# Changing a minibinder against the UPF0235 protein GH146_00215

A phenylalanine, set between a glycine and a threonine in a loop, marks the site on the UPF0235 protein GH146_00215 against which a 92-residue minibinder was modelled.

Target sequence: MRLQETAQGVVLDVYVKPNSKEFRLELDEGELVVLCREAPVKGKVNKELLKKFSRLFGRKVELVSGFTSRQKKFLISDIEVDEVNRILASASNTR

Starting binder: MSEEEAEIIRILAEILIELRRIERILDEMFDRASKEITDEILELQRAVDSMARSVANMIAEMMGNEDEDEFDFFDEEEFEEFLRELIRREQQ

Predicted starting complex, target first:
Amino acid sequence: MRLQETAQGVVLDVYVKPNSKEFRLELDEGELVVLCREAPVKGKVNKELLKKFSRLFGRKVELVSGFTSRQKKFLISDIEVDEVNRILASASNTR
Amino acid sequence: MSEEEAEIIRILAEILIELRRIERILDEMFDRASKEITDEILELQRAVDSMARSVANMIAEMMGNEDEDEFDFFDEEEFEEFLRELIRREQQ
Repeated sequence: MRLQETAQGVVLDVYVKPNSKEFRLELDEGELVVLCREAPVKGKVNKELLKKFSRLFGRKVELVSGFTSRQKKFLISDIEVDEVNRILASASNTR
Repeated sequence: MSEEEAEIIRILAEILIELRRIERILDEMFDRASKEITDEILELQRAVDSMARSVANMIAEMMGNEDEDEFDFFDEEEFEEFLRELIRREQQ
């Protein structure tokens, strides 16, 4: 899983799988894979991800890169890497 | 659609392809950046993202304008081929 610390917060690399049966976070060989229910049209996946990540981390979340790509970077404001790792480990633990 | 509108869409598609290329370069630079320059790269990424979104919205409005569609093609090859097909259609 790729986490980079910046002065603004933590940048999170994700790989997105749209059109899934459920929303789910998976850690796959250190990469975060996000299963999204929405179809990749009209910005619905991006909106779903921003909403879910903002709720998950309790912080402002911004899509920085990959708005039309499965490989995306999100900036999570005002958070430490250790906390991001703890939250992701807990949220993805179900599989 | 008029010939003039079709030519504008072709130009916008070419611009969008280049903005996507720049975005990929910025991603690679960010991945290798020291902490000293990561904020500057983030600002560039924000600017490129804003421009790409604006161009994509212009294309969507001109092509059908029924939705404010963002082009959410999640396969970069598929997205770029869509844009290149727009460019090819205007060469007739």

That phenylalanine, target F67, lay against the binder's second helix. The first helix reached across the neighbouring strands, and an acidic binder loop lay beside target P40 to G43. All structures and outcomes were computed, with each change judged by a prediction of the interface and none measured experimentally. Each variant was made from the current lead, which was replaced only when a variant came out ahead.

## E23Y

Binder E23, in the first helix, hydrogen-bonded to the backbone of target G66. Changing it to tyrosine was predicted to be strongly deleterious. The binder could no longer be placed reliably, perhaps because a bulky ring could not reproduce glutamate's fit against the loop.

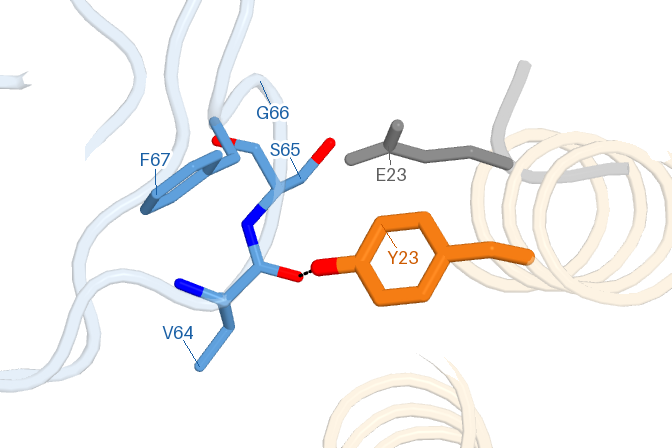
E23Y, with the old side chain in gray, the new one in orange and target V64, S65, G66 and F67 in blue. In every panel, a dashed line is a polar contact in that particular model; the description keeps to bonds found in a majority of the models.

## F79Y

In the third helix, binder F79 rested against target T68. Adding a hydroxyl to make tyrosine was predicted to be neutral. The ring still met that threonine, although some first-helix contacts were lost, and the hydroxyl apparently offered nothing useful.

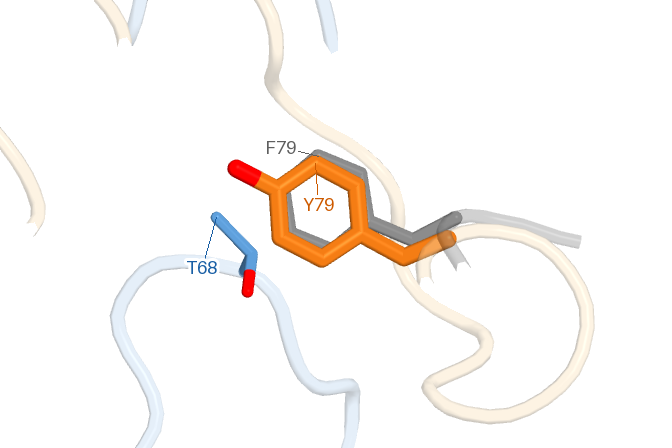
F79Y beside target T68.

## D31E

Binder D31, in the first helix, contacted target R2 and formed a salt bridge with target K73, close to the like charge of target D13. Lengthening it to glutamate was predicted to diminish binding. No dependable arrangement emerged, but with the charge unchanged, the extra reach may have been the difficulty.

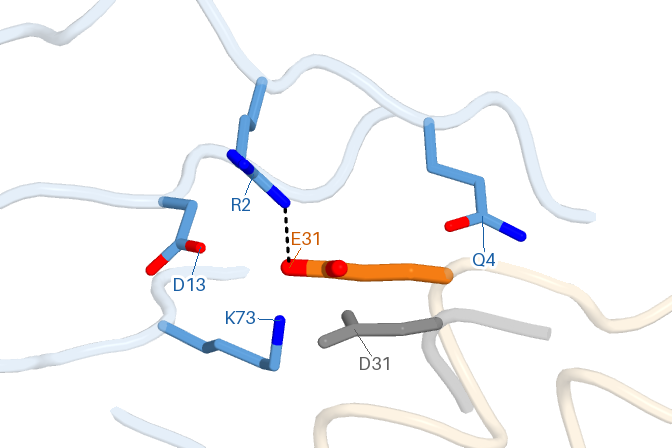
D31E among target R2, Q4, D13 and K73.

## F74K

Binder loop residue F74 nestled among target P40, V45, S69, R70 and K72. A lysine in its place came out ahead in the prediction, and this variant became the current lead.

The binder shifted, and the backbone of its K74 hydrogen-bonded to target Y15. Binder L42 and Q45 gained contacts with target V11 and K73, respectively, while the first helix lost its bonds to target S65 and G66. The benefit may have come from this rearrangement more than from the lysine side chain itself.

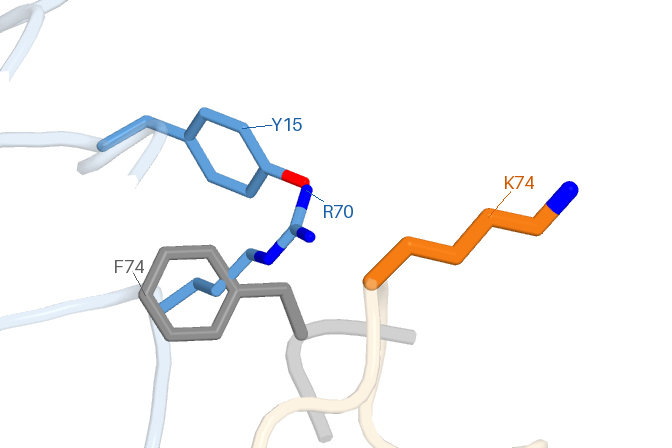
F74K with target Y15 and R70, the old binder superimposed on the new pose.

## L19E

Binder L19, in the first helix, had no persistent contact with the target. Replacing it with glutamate was predicted to be deleterious. The glutamate found no partner either, and contacts shifted elsewhere without clearly explaining the result.

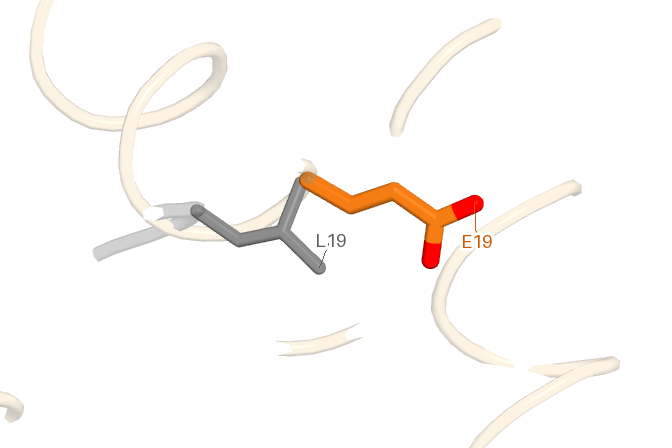
L19E, with no target residue near enough to show.

## E70G

Binder loop residue E70 hydrogen-bonded to the backbone of target G43, K44 and V45, and also to target N46. The glycine variant came out far behind in the prediction. Glycine only grazed target P40 and V41, and binder D67 lost its hold on target K42. Removing the carboxylate probably released an anchor while making the loop more flexible.

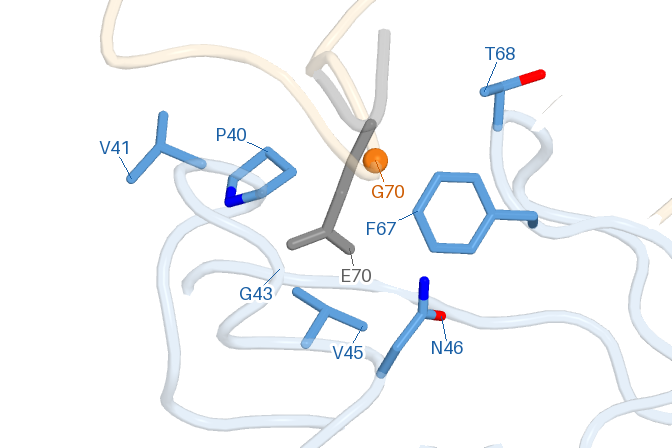
E70G near target P40, G43, V45, N46 and F67.

## D49N and D72N

Two binder aspartates became asparagines together. D49, in the second helix, lay against target V64 and S65 and bonded to the backbone of target G66 and F67. D72, in the loop, touched target P40 and formed a salt bridge with target R70. The pair was predicted to boost binding, and both changes were carried forward.

Binder N49 kept the earlier contacts and added a hydrogen bond to the backbone of target L63, while binder N72 lost the salt bridge. The first helix also recovered its bonds to target S65 and G66. An amide can both donate and accept hydrogen bonds, which plausibly suited this stretch of backbone, but neither change was tested alone.

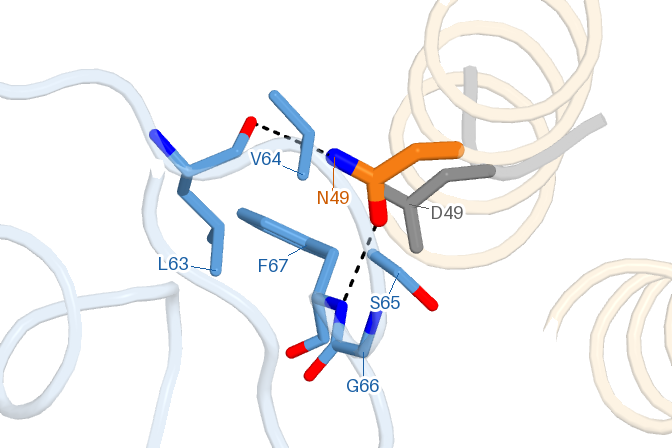
D49N alongside target L63 through F67.

## R20Y

From the first helix, binder R20 hydrogen-bonded to both the backbone and side chain of target T68. Tyrosine here was predicted to diminish binding sharply. Its ring leaned on the threonine but made neither bond, and binder F30 lost contacts with target Q4 and T6. Simple packing seemed a poor substitute for arginine's long reach and polar tip.

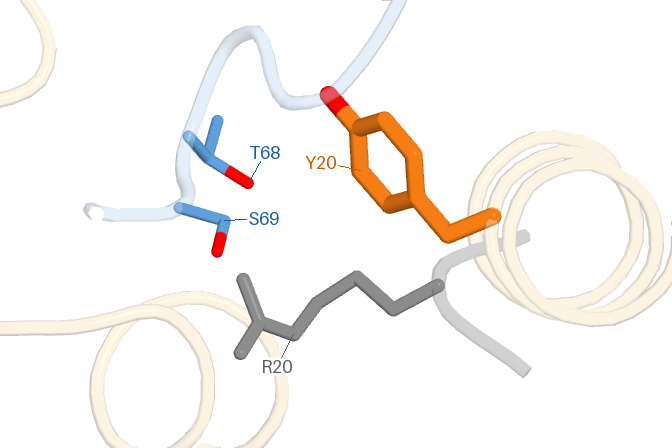
R20Y beside target T68 and S69.

## E23D

In the current lead, binder E23 touched target S65 and bonded to the backbone of target G66. Shortening it to aspartate was predicted to be highly deleterious.

The aspartate hydrogen-bonded to both residues, yet binder N49 exchanged its backbone bond to target L63 for one to target V64. The shorter side chain may have reached its partners only by pulling the helices out of their preferred position.

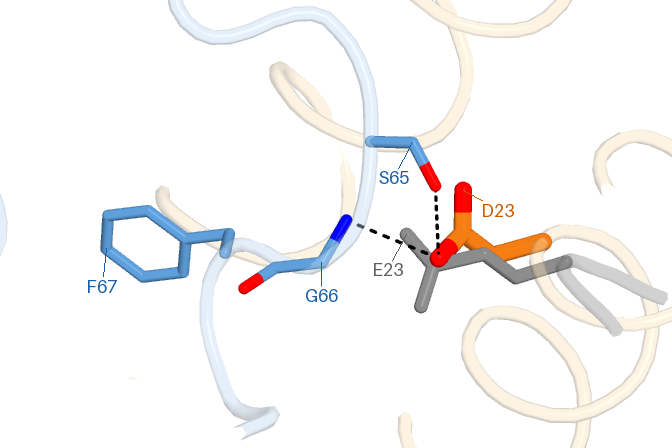
E23D with target S65, G66 and F67.

## F30R and R53L

Binder F30, in the first helix, covered target Q4, T6, V11 and K73, while binder R53, in the second, lay against target F67. Changing them to arginine and leucine, respectively, put the variant far behind in the prediction. Its placement on the target was uncertain. Putting a charge where the aromatic ring had been was a plausible cause, though the two effects could not be separated.

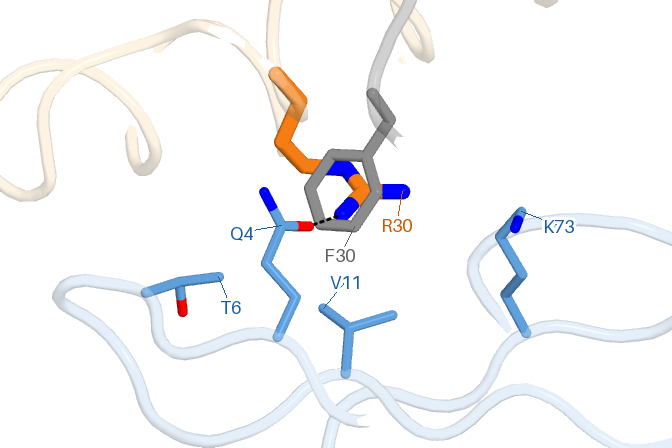
F30R with target Q4, T6, V11 and K73.

## E68F

Binder loop residue E68 only brushed target V41 and K44. Changing it to phenylalanine was predicted to be beneficial, and the variant became the current lead.

The ring itself made only glancing contact with target T68. Elsewhere, binder E66 met target K42, binder D67 bonded to the backbone of target G43, and binder D31 settled against target R2. The gain was probably indirect, arising from a different arrangement of the acidic loop.

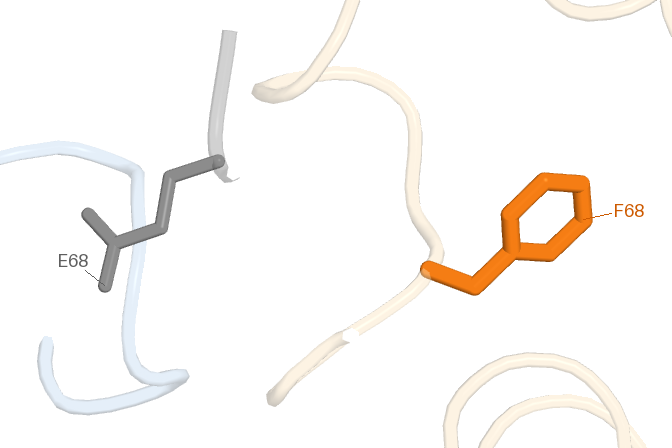
E68F, with the old binder superimposed on the new pose and no target residue close enough to draw.

## R46L

Binder R46, in the second helix, hydrogen-bonded to target Q8 and formed a salt bridge with target E62. Leucine was predicted to diminish binding greatly. It touched target E62 and V64 but could supply neither polar interaction, suggesting that this edge of the site favored charge and hydrogen bonding over hydrophobic contact.

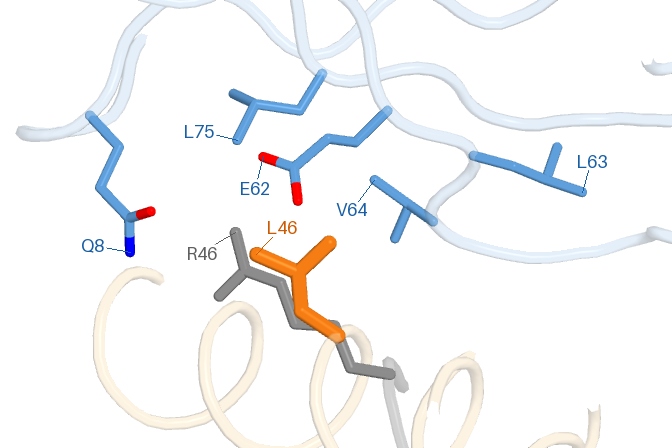
R46L among target Q8, E62, L63, V64 and L75.

## A52L

Binder A52, also in the second helix, scarcely reached target T68. Enlarging it to leucine was neutral in the prediction. Even leucine only skimmed target F67 and T68, so there appeared to be no pocket for it to fill.

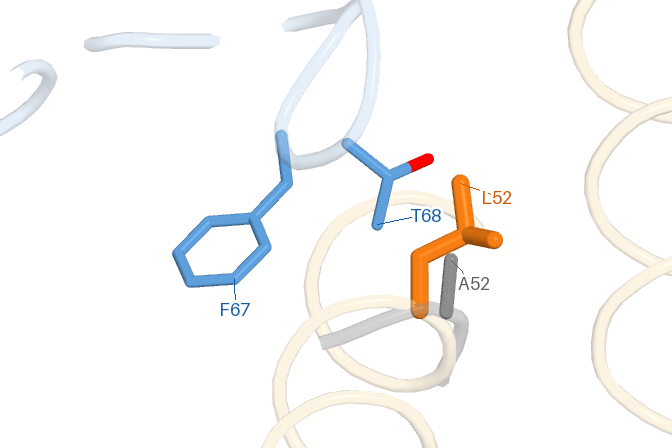
A52L near target F67 and T68.

## S50R

Binder S50, in the same helix, had no regular partner on the target. The arginine variant came out level with the current lead in the prediction. Arginine found no partner either, probably because this position faced away from the interface.

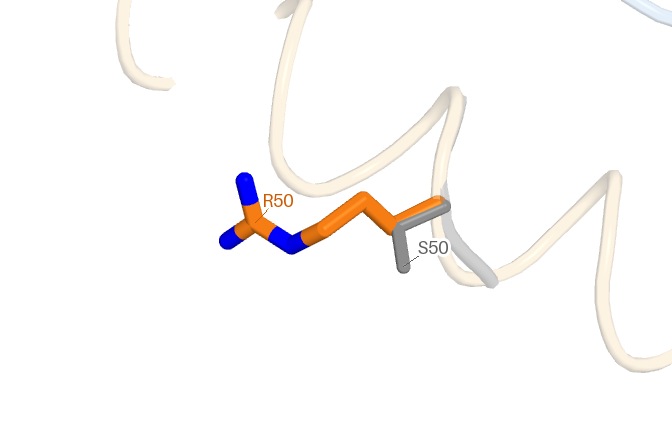
S50R, with no target residue within drawing range.

## M58A

Farther along the second helix, binder M58 made no lasting target contact. Trimming it to alanine was predicted to leave binding about the same. Alanine also stayed clear of the target, suggesting that the interface did not depend on bulk here.

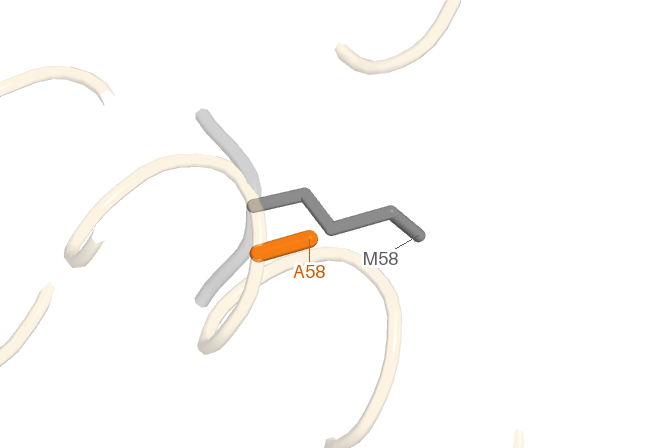
M58A, with no target residue close enough to appear.

## L19E in the current lead

Binder L19, still without a stable target contact, was again changed to glutamate, now alongside D49N, D72N and E68F. This time the change was predicted to be neutral, and it was not kept. The glutamate again stayed off the target. The differing outcomes suggested that its cost depended on the rest of the binder.

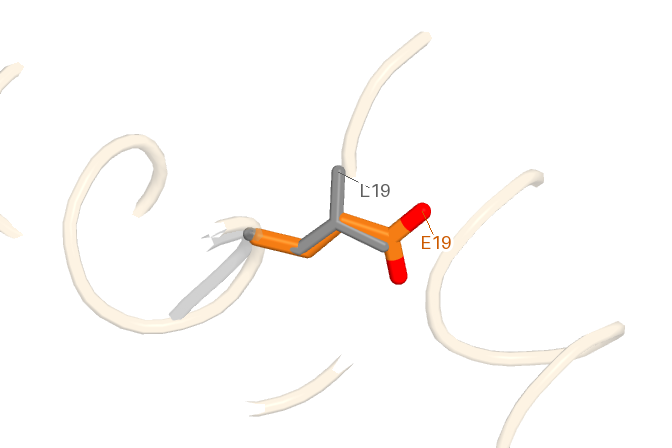
L19E in this background, with no target residue near enough to show.

## E23N and D69R

Binder E23, bonded to the backbone of target G66, became asparagine, and binder loop residue D69, resting on target T68, became arginine. Together they were predicted to be strongly deleterious.

The asparagine hardly reached target S65 and G66, the arginine made no consistent contact, and binder D67 lost its bond to target G43. The result agreed with a preference for glutamate at binder position 23, although D69R may also have contributed.

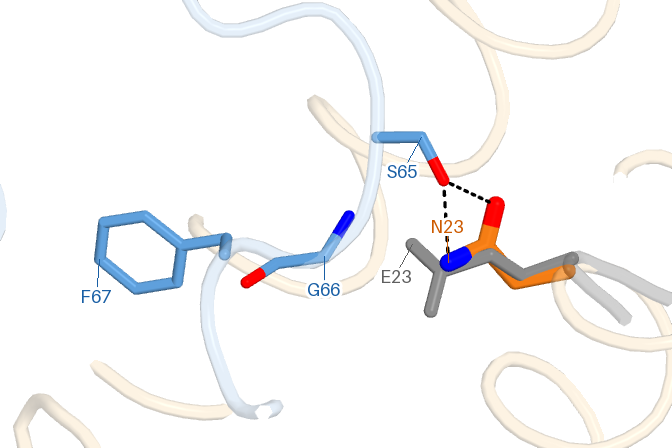
E23N with target S65, G66 and F67.

## N49T and D69S

Binder N49, bonded to the backbone of target L63, G66 and F67, became threonine, while binder D69, against target T68, became serine. This variant fell far behind in the prediction.

Threonine touched target V64 and bonded to its backbone, but the asparagine's bonds were gone, and serine merely grazed target K42. A short, branched side chain probably could not span the same backbone groups, though the loop change could share responsibility.

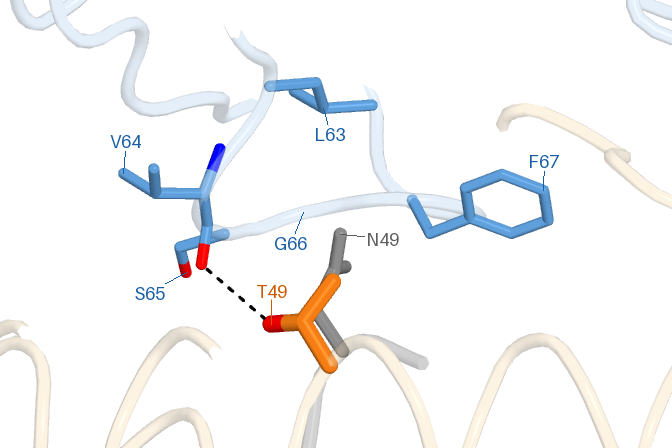
N49T alongside target L63 through F67.

## D49N, E68F, D72N and F74K together

The best design carried these four changes. It came out far ahead of the starting binder in the prediction, with a confidently modelled interface.

Final binder: MSEEEAEIIRILAEILIELRRIERILDEMFDRASKEITDEILELQRAVNSMARSVANMIAEMMGNEDFDEFNFKDEEEFEEFLRELIRREQQ

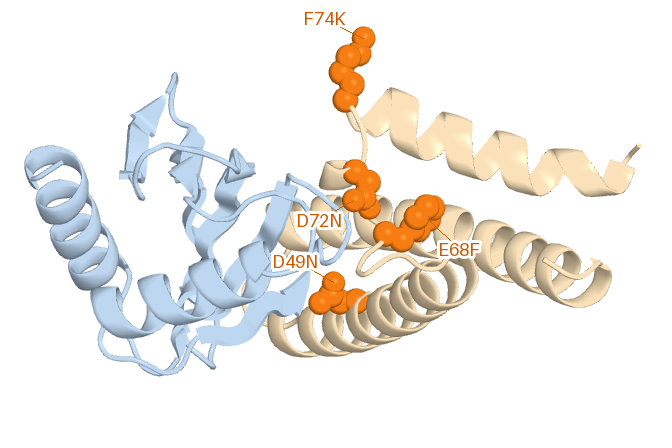
The final complex, with the target in pale blue, the binder in pale orange and the changed side chains as orange spheres.

## What the target wants from a binder

The predictions favored precise hydrogen bonding along target L63 to T68, largely to its backbone. The binder supplied this with arginine at 20, the full length of glutamate at 23 and an asparagine amide at 49, although position 49 was only tested in paired changes. Around these, the favored design placed arginine at 46 against target Q8 and E62, a short acid at 31 between target R2 and K73, and an aromatic ring at 30 over target T6 and V11. Binder R53 lay against target F67, and its importance was not separated from that of binder F30.

The binder loop offered room for rearrangement, with phenylalanine at 68 and lysine at 74 favored despite little direct contact. In the final model, binder D67 held target V41 to G43, binder E70 paired with target R70, and binder F71 sat among target V16, P18, P40 and V45.

The predictions argued against replacing the arginines at binder positions 20 and 46 with side chains that merely pack, altering the reach of the acids at 23 and 31, or reducing E70 to glycine. The changes tried at binder positions 50, 52, 58 and 79 offered no predicted advantage.